# Substitutions in a minibinder against an archaeal ribosomal target

The target was a protein chain catalogued under an archaeal 50S ribosomal protein/RNA complex.

Target sequence: MMIEKEKGIYILELSVELDEDDIRTLKKYGQIRNDGSEPTEENLKGYCEILLGSAIENLAKKYYEEELEEYALQESKELREIETGESALVVAGHLEEMMNGQYPGDFRTIRESVKKQIPRETGELYKTELEELPGKYILSGNCPICGSAVPKKHRYCWNCGQRLKWPKN

Starting binder sequence: MSEEWLKALRELIRDDEEIGKILIRLFSRYFRDYKEKHGKEPSGKTMAIMFAKIVRLYESLKR

Here is the predicted structure of the unmutated complex.
């Protein structure tokens, strides 16, 4: 008989016959956990439950290659959907939903990082005199997010981490 | 099983950057919380889909 304990979790009731050799094997299996005392009937049931769980896990491991093939096909389909309009923000939302919303702080950080990777144009370029080299100049622009002066050719604002797009002269 | 998924993830994501650390931790944390709550690992299909989304996010976020 199989009963759903909660969503996706099932309890299975089974009967199994154990002969003396099986009992001896189970006693040996549990011997490290007993202080030499005779295992109870509940101990033997527990050993069987552990062994069944392990066998199921081993079968799952054996078949993960098939799931990798299904994953590769699904991944290819999802990549096409991303390329046709989905953004990294949508992917983050789908992942958060798969995790039942359990980690909102981490996902907030992820979304902030995604936004910082979208290139933002600096203001107009201007010459900045180098303090240690009078008469020498570099081109700079202001970060559109925090206003900091950033030397041209930096891909990221040193102050806030925003990715920059530099205007053409 | 989840150890194999985590090993594979660490081969694709550098954890010497903040975002890589967050994504690996998120994957590892979800697995451990799921196992603690349900007594077993998430399905291989669920793990594969999450793995793909995490790798996609990493590629969008790495510098």
């Amino acid at each position: 008989m199989m009963i759903e304990k909660e969503k996706g979790i099932y309890i299975l009731e089974l009967s199994v016959e154990l002969d003396e050799d099986d009992i001896r094997t189970l006693k040996k299996y549990g011997q490290i956990r007993n202080d030499g005392s005779e295992p109870t009937e509940e101990n033997l049931k527990g050993y069987c439950e552990i062994l069944l769980g392990s066998a199921i896990e081993n079968l799952a491991k054996k078949y993960y290659e098939e799931e990798l093939e299904e994953y590769a096909l699904q991944e290819s389909k999802e990549l096409r959907e991303i390329e046709t309009g989905e953004s990294a923000l949508v992917v983050a939302g789908h992942l958060e939903e798969m995790m039942n919303g359990q980690y909102p702080g981490d996902f907030r950080t992820i979304r902030e990082s995604v936004k910082k990777q979208i290139p933002r144009e600096t203001g107009e370029l201007y010459k900045t005199e180098l303090e240690e080299l009078p008469g020498k100049y570099i081109l700079s622009g202001n970060c559109p997010i925090c206003g900091s002066a950033v030397p041209k050719k930096h891909r990221y604002c040193w102050n806030c981490g925003q990715r920059l797009k530099w205007p053409k002269n | 099983m989840s150890e194999e998924w985590l090993k594979a993830l660490r081969e694709l994501i550098r954890d010497d950057e903040e975002i890589g650390k967050i994504l690996i931790r998120l994957f590892s944390r979800y697995f451990r919380d799921y196992k603690e709550k349900h007594g077993k690992e998430p399905s291989g299909k669920t793990m594969a889909i999450m793995f793909a989304k995490i790798v996609r996010l990493y590629e969008s976020l790495k510098r």

Every complex here was modeled, and every binding outcome was a prediction drawn from those models rather than a measurement.

## 1. Ala48 to Ser

We began in the binder's third helix with Ala48 to Ser, which was predicted to leave binding about the same. The alanine had no lasting contact with the target, while the serine rested against target Leu68. Elsewhere, binder Leu23 lost target Ile110, and binder Tyr30 lost target Tyr103. With no net gain, the starting sequence remained the working design.

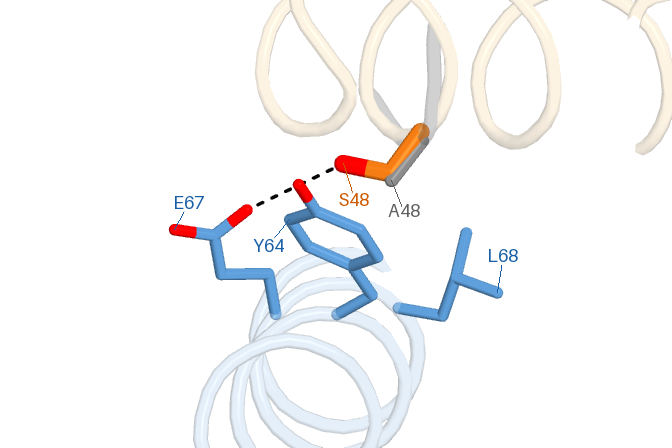
Ala48 to Ser near target Tyr64, Glu67 and Leu68, with the old binder laid onto the new pose, the old side chain gray, the new one orange and target residues blue. Each close-up shows one of several predicted models, with close polar atoms joined by dashes; some don't hold up in repeat predictions, and the text doesn't count them.

## 2. Gly44 to Pro and Ala52 to Leu

Gly44 to Pro and Ala52 to Leu, both in the third helix, made no appreciable difference to predicted stability. Proline brushed target Tyr64, where glycine had made no regular contact. Ala52 had sat against target Tyr71, but the larger leucine only grazed that ring, so the extra hydrophobic bulk apparently found little to fill. Neither substitution was kept.

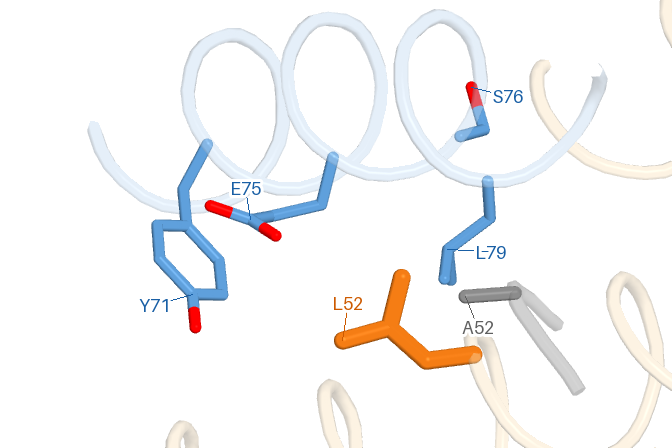
Ala52 to Leu beside target Tyr71, Glu75, Ser76 and Leu79.

## 3. Lys37 to Asn

In the second helix, Lys37 to Asn was predicted neither to strengthen nor to weaken binding. Neither side chain held on to the target, which probably explained why the positive charge was dispensable. A few other contacts changed, with binder Tyr30 trading target Tyr103 for Met98. The working design kept its lysine.

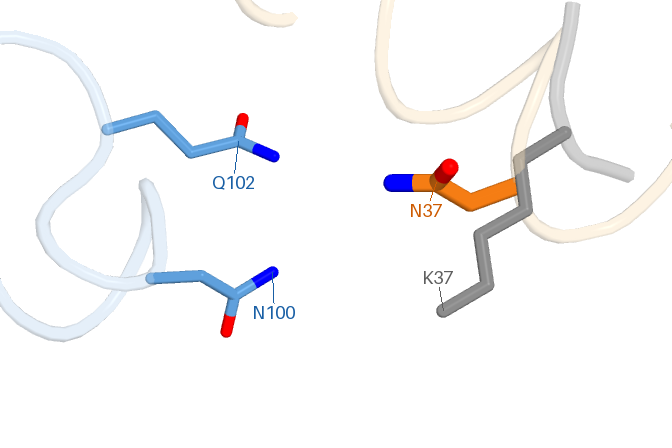
Lys37 to Asn near target Asn100 and Gln102, with the old binder laid onto the new pose.

## 4. Ala52 to Met

With Ala52 to Met, the modeled complex was about as stable as before. The long, flexible side chain met target Ala72 instead of Tyr71, and the binder shifted its pose. Binder Arg32 gained a hydrogen bond to target Tyr103, while binder Met50 and Lys53 lost target Met99 and His94, respectively. This looked like an even exchange, and the methionine was dropped.

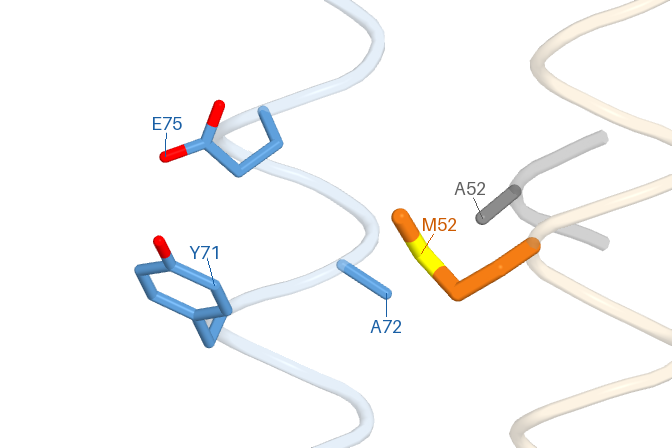
Ala52 to Met with target Tyr71, Ala72 and Glu75.

## 5. Met1 to Leu and Arg56 to Glu

This step paired Met1 to Leu, at the binder's N-terminus, with Arg56 to Glu, in its third helix, and predicted binding held level. Met1 had only skimmed target Lys61, and leucine made no lasting contact. At position 56, glutamate leaned on target Val91 just as arginine had. That contact presumably relied on the side chain's carbon stem, so it survived a reversal of charge. The pair was not adopted.

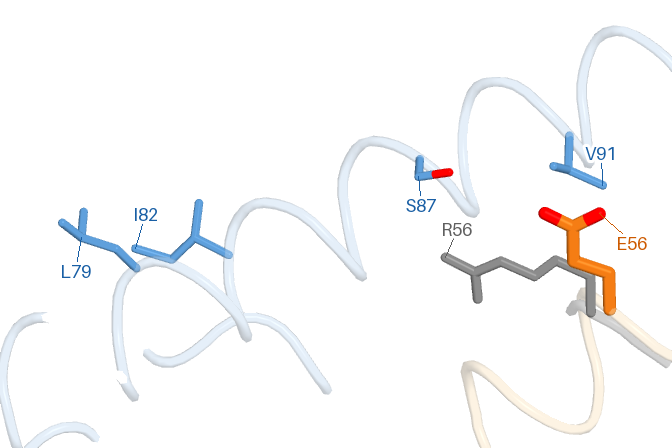
Arg56 to Glu among target Leu79, Ile82, Ser87 and Val91.

## 6. Leu61 to Met

Leu61 to Met, near the end of the third helix, had little effect on predicted binding. Leucine had touched target Ser113 and Val114, with a backbone hydrogen bond to target Gln117. Methionine preserved all of this and also reached target Ile110, as the pose shifted and binder Lys53 lost target His94. One nonpolar side chain seemed to serve as well as the other, and leucine stayed.

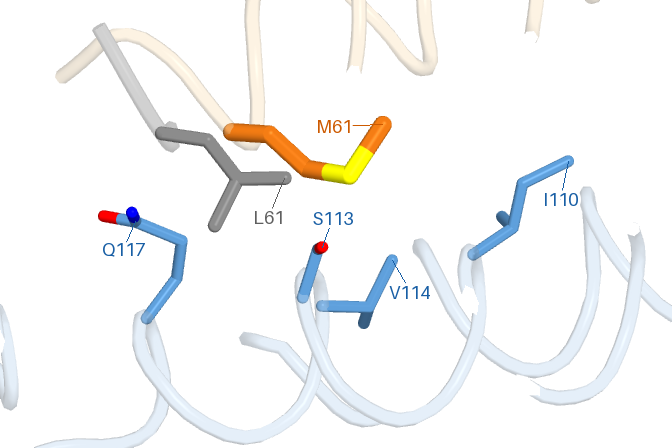
Leu61 to Met against target Ile110, Ser113, Val114 and Gln117.

## 7. Lys45 to Arg and Ala52 to Val

Together, Lys45 to Arg and Ala52 to Val were predicted to leave the complex's stability essentially unchanged. Arginine made glancing contact with target Tyr64, where lysine had made nothing steady. Valine lay against target Glu75 in place of Tyr71, and a charged neighbor probably offered a nonpolar side chain little reward. Both third-helix substitutions were set aside.

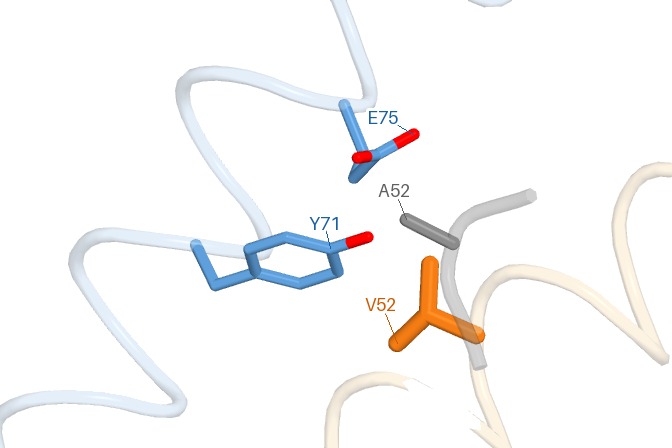
Ala52 to Val next to target Tyr71 and Glu75.

## 8. Arg32 to Glu

Reversing a charge in the second helix, Arg32 to Glu, brought no real change in predicted binding. Neither residue engaged the target consistently. Nearby, binder Arg29 lost its salt bridge to target Asp106, while binder Arg56 formed one with target Glu75. Those changes may have offset each other, and the working design stayed as it was.

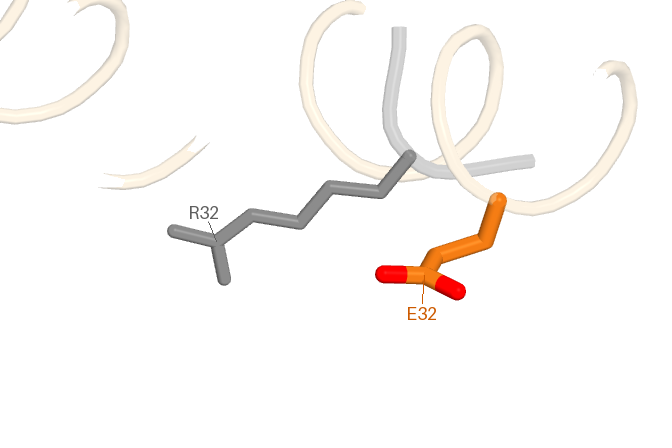
Arg32 to Glu, with no target residue close enough to be drawn.

## 9. Leu61 to Asp and Arg63 to Phe

Leu61 to Asp, combined with Arg63 to Phe at the binder's C-terminus, was predicted to destabilize the complex severely. Leu61 had covered target Ser113 and Val114, and Arg63 had rested on target Tyr156. The variant could not be placed reliably, so its contacts were unknown.

A plausible cause was the cost of stripping water from a charged aspartate beside Val114, at a site that had accepted leucine and methionine. The phenylalanine could also have contributed, and both substitutions were discarded.

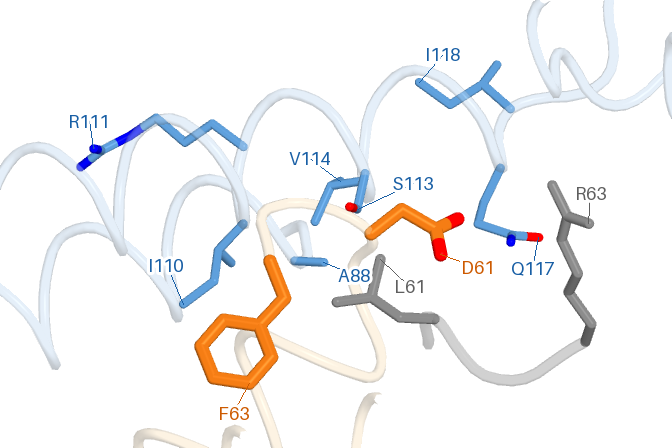
Leu61 to Asp and Arg63 to Phe, with the variant laid onto the earlier design's pose near target Ile110, Ser113, Val114 and Gln117.

## 10. Arg29 to Lys and Ala52 to Val

Predicted binding hardly moved with Arg29 to Lys and Ala52 to Val. In the second helix, lysine reproduced both of arginine's interactions, lying against target Tyr103 and forming a salt bridge with target Asp106. Either long, positive side chain seemed to suit that spot. Valine exchanged target Tyr71 for Ala72 and Glu75, again without evident benefit. Neither was carried forward.

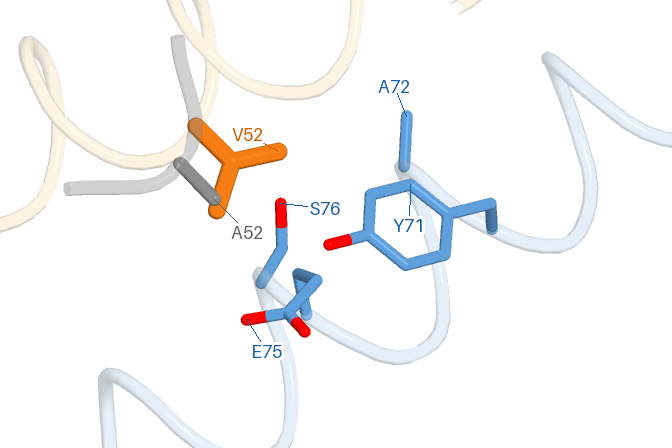
Ala52 to Val among target Tyr71, Ala72, Glu75 and Ser76.

## 11. Ser60 to Val and Leu61 to Val

Ser60 to Val and Leu61 to Val, neighbors late in the third helix, were predicted to strengthen binding. Serine had only grazed target Ala88 and Gln117, whereas Val60 settled against target Ala88 and Val114. Val61 retained target Ser113 and Val114 but gave up the backbone hydrogen bond to Gln117. The pose shifted, bringing binder Leu57 onto target Ile110, while binder Tyr30, Met50 and Lys53 each lost a contact.

Compact, nonpolar side chains may have let this end of the helix fit the hydrophobic surface better, although neither valine could be credited alone. This variant became the working design.

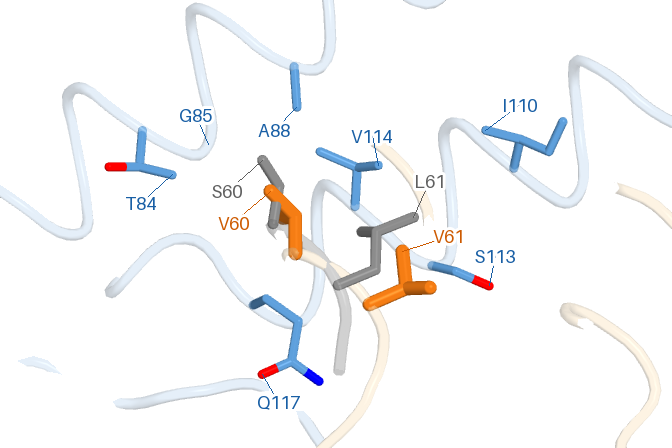
Ser60 to Val and Leu61 to Val, facing target residues that include Ala88, Ser113, Val114 and Gln117.

## 12. Val60 to Glu and Arg63 to Pro

The combination of Val60 to Glu and Arg63 to Pro was predicted to weaken binding. Glutamate still touched target Ala88 and Val114, but it brought a charge to those nonpolar partners. Proline lost arginine's contact with target Tyr156 and found no replacement. The pose also shifted, and new contacts from binder Ile54 and Arg56 did not make up the difference. Either substitution could have been responsible, so the working design's Val60 and Arg63 both remained plausible contributors, and both stayed.

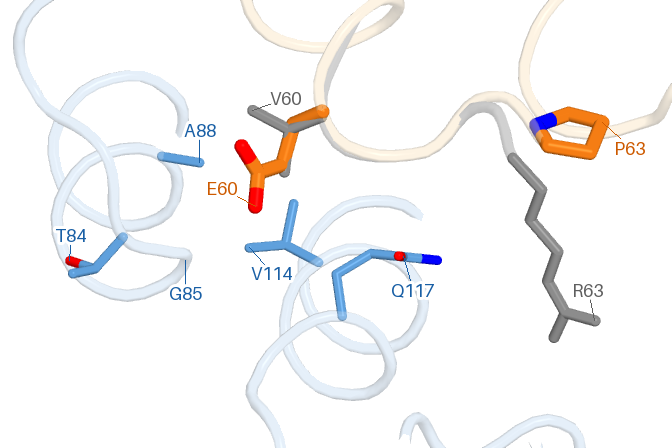
Val60 to Glu and Arg63 to Pro near target Thr84, Gly85, Ala88, Val114 and Gln117, with the old binder laid onto the new pose.

## 13. Arg56 to Met and Leu57 to Ala

A large predicted destabilization followed Arg56 to Met and Leu57 to Ala. In the working design, Arg56 had hydrogen-bonded to target Ser87 and touched Val91, while Leu57 had spanned target Ala88, Val91, Ala92 and Ile110. The variant gave no dependable binding arrangement.

Since position 56 had tolerated glutamate earlier, the likelier cause was that alanine left a hollow in the hydrophobic center of the interface. That remained an inference, because methionine also removed the group that had bonded to target Ser87. The pair was rejected.

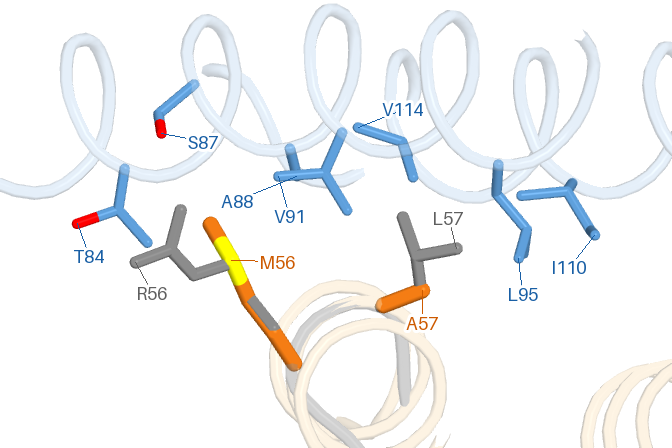
Arg56 to Met and Leu57 to Ala, with the variant laid onto the earlier design's pose near target Ser87, Ala88, Val91, Leu95 and Ile110.

## 14. Arg63 to Gln

On its own, Arg63 to Gln left the predicted stability about where it was. The terminal residue moved from target Tyr156 to Gln117. Binder Val61 regained the backbone hydrogen bond to Gln117, while binder Val60 lost target Val114. Neither the positive charge nor the Tyr156 contact appeared essential, but without an improvement the arginine stayed.

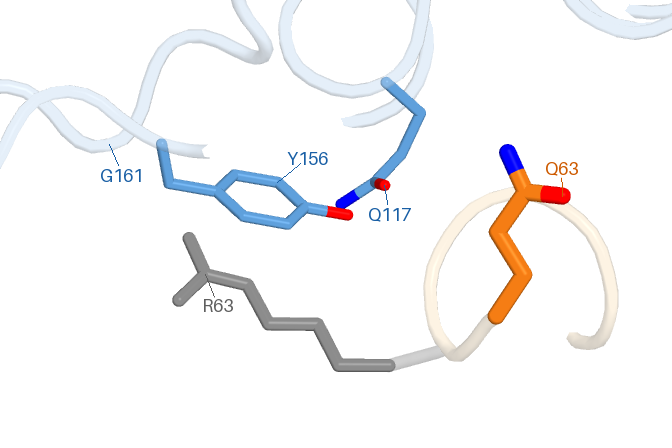
Arg63 to Gln near target Gln117, Tyr156 and Gly161.

## 15. Gly44 to Asp

For Gly44 to Asp, at the start of the third helix, the prediction was again for similar binding. Neither residue maintained contact with the target, and the other contacts were unchanged. The added charge presumably stayed in solvent, and the substitution was not retained.

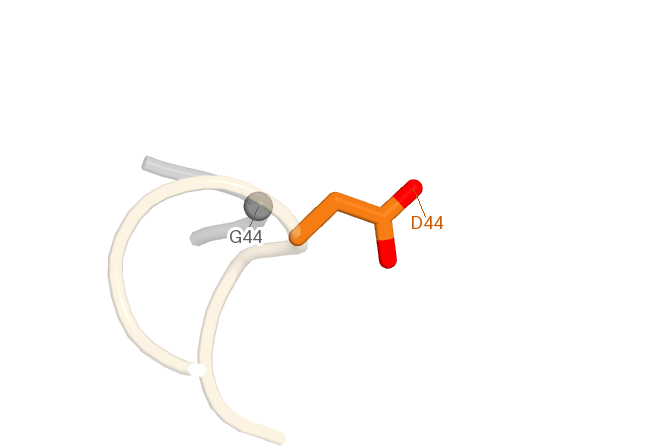
Gly44 to Asp, with no target residue near enough to appear.

## 16. Leu57 to Ile

Leu57 to Ile, in the third helix, was predicted to stabilize the complex. Isoleucine kept target Val91, Ala92 and Ile110 but released Ala88. Around it, binder Ile19 reached target Ser113, and binder Val60 gained target Gly85 while losing Val114. Binder Arg63 left target Tyr156 and hydrogen-bonded to the backbone of target Glu81.

The two side chains were equal in size and differed in where they branched, so the gain probably came from shape and the small adjustments it allowed. Here a single substitution could take the credit, and Ile57 joined the working design.

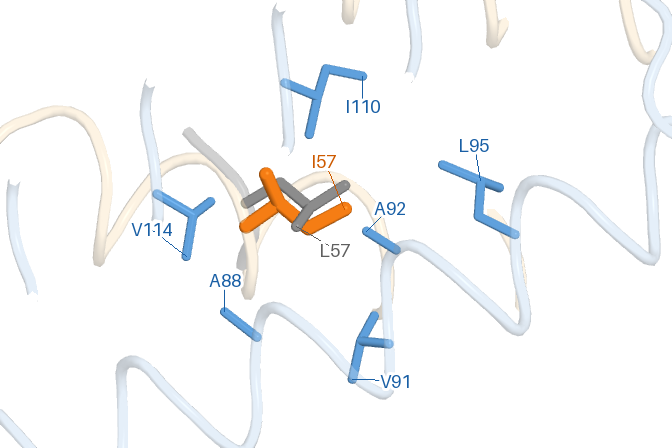
Leu57 to Ile surrounded by target Ala88, Val91, Ala92, Leu95, Ile110 and Val114.

## 17. Ala8 to Leu

In the binder's first helix, Ala8 to Leu was predicted to weaken binding. Neither residue had a lasting target contact, yet binder Ile49 lost target Met98, and binder Arg63 lost its interactions with target Glu81. The contacts did not explain how the effect traveled that far. The working design kept alanine.

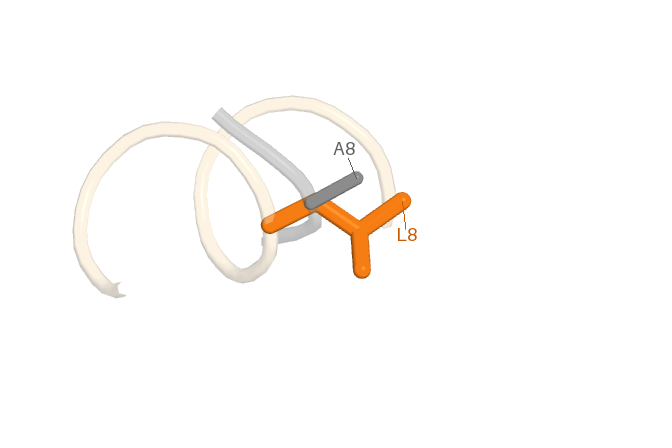
Ala8 to Leu, with no target residue within drawing range.

## What this target wants from a binder

The best design was the one from step 16. It carried Leu57 to Ile, Ser60 to Val and Leu61 to Val, and was predicted to bind far more strongly than the starting sequence, with a confidently modeled interface.

Final binder sequence: MSEEWLKALRELIRDDEEIGKILIRLFSRYFRDYKEKHGKEPSGKTMAIMFAKIVRIYEVVKR

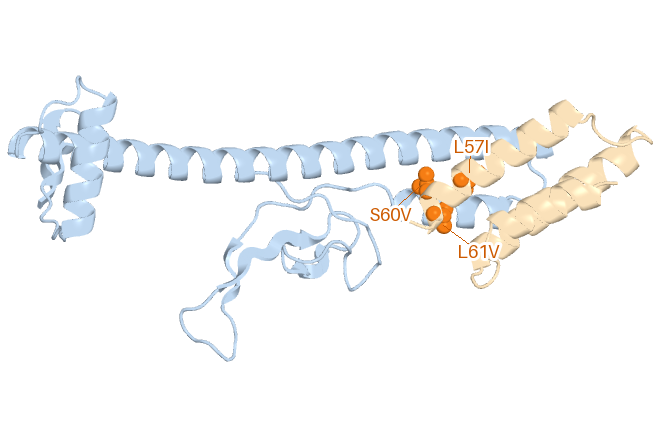
The whole final complex, with the target pale blue, the binder pale orange and the side chains that differ from the start shown as orange spheres.

The predictions favored a close hydrophobic fit along the end of the binder's third helix. Position 57 did best with isoleucine, facing target Val91, Ala92 and Ile110. The compact valines at 60 and 61 were favored as a pair, the first against target Thr84, Gly85 and Ala88, the second against target Ser113 and Val114. Arg63 added hydrogen bonds to target Glu81, Thr84 and Gln117, although glutamine had served equally well before Ile57 was introduced.

The rest of the modeled interface combined nonpolar packing with a polar edge. Binder Ile19, Ile22 and Leu23 gathered around target Ile110, while binder Leu26, Tyr30, Ile49, Met50 and Lys53 covered a surface that included target Leu95, Met98, Met99 and Phe107. Binder Arg25 and Arg29 offered positive charge to target Asp106, and binder Asp33 hydrogen-bonded to target Tyr103. Of these positions only 29 was varied, and it accepted lysine, so the support for the others came from contacts alone.

The predictions argued against acidic residues at binder positions 60 and 61 and against shrinking 57 to alanine, though each was tested alongside a second substitution. Extra bulk at 52 and changes of charge on the periphery brought no predicted gain, and leucine at position 8 was disfavored even without a direct contact. Above all, they favored well-shaped nonpolar side chains over the patch formed by target Ala88, Val91, Ala92, Ile110 and Val114.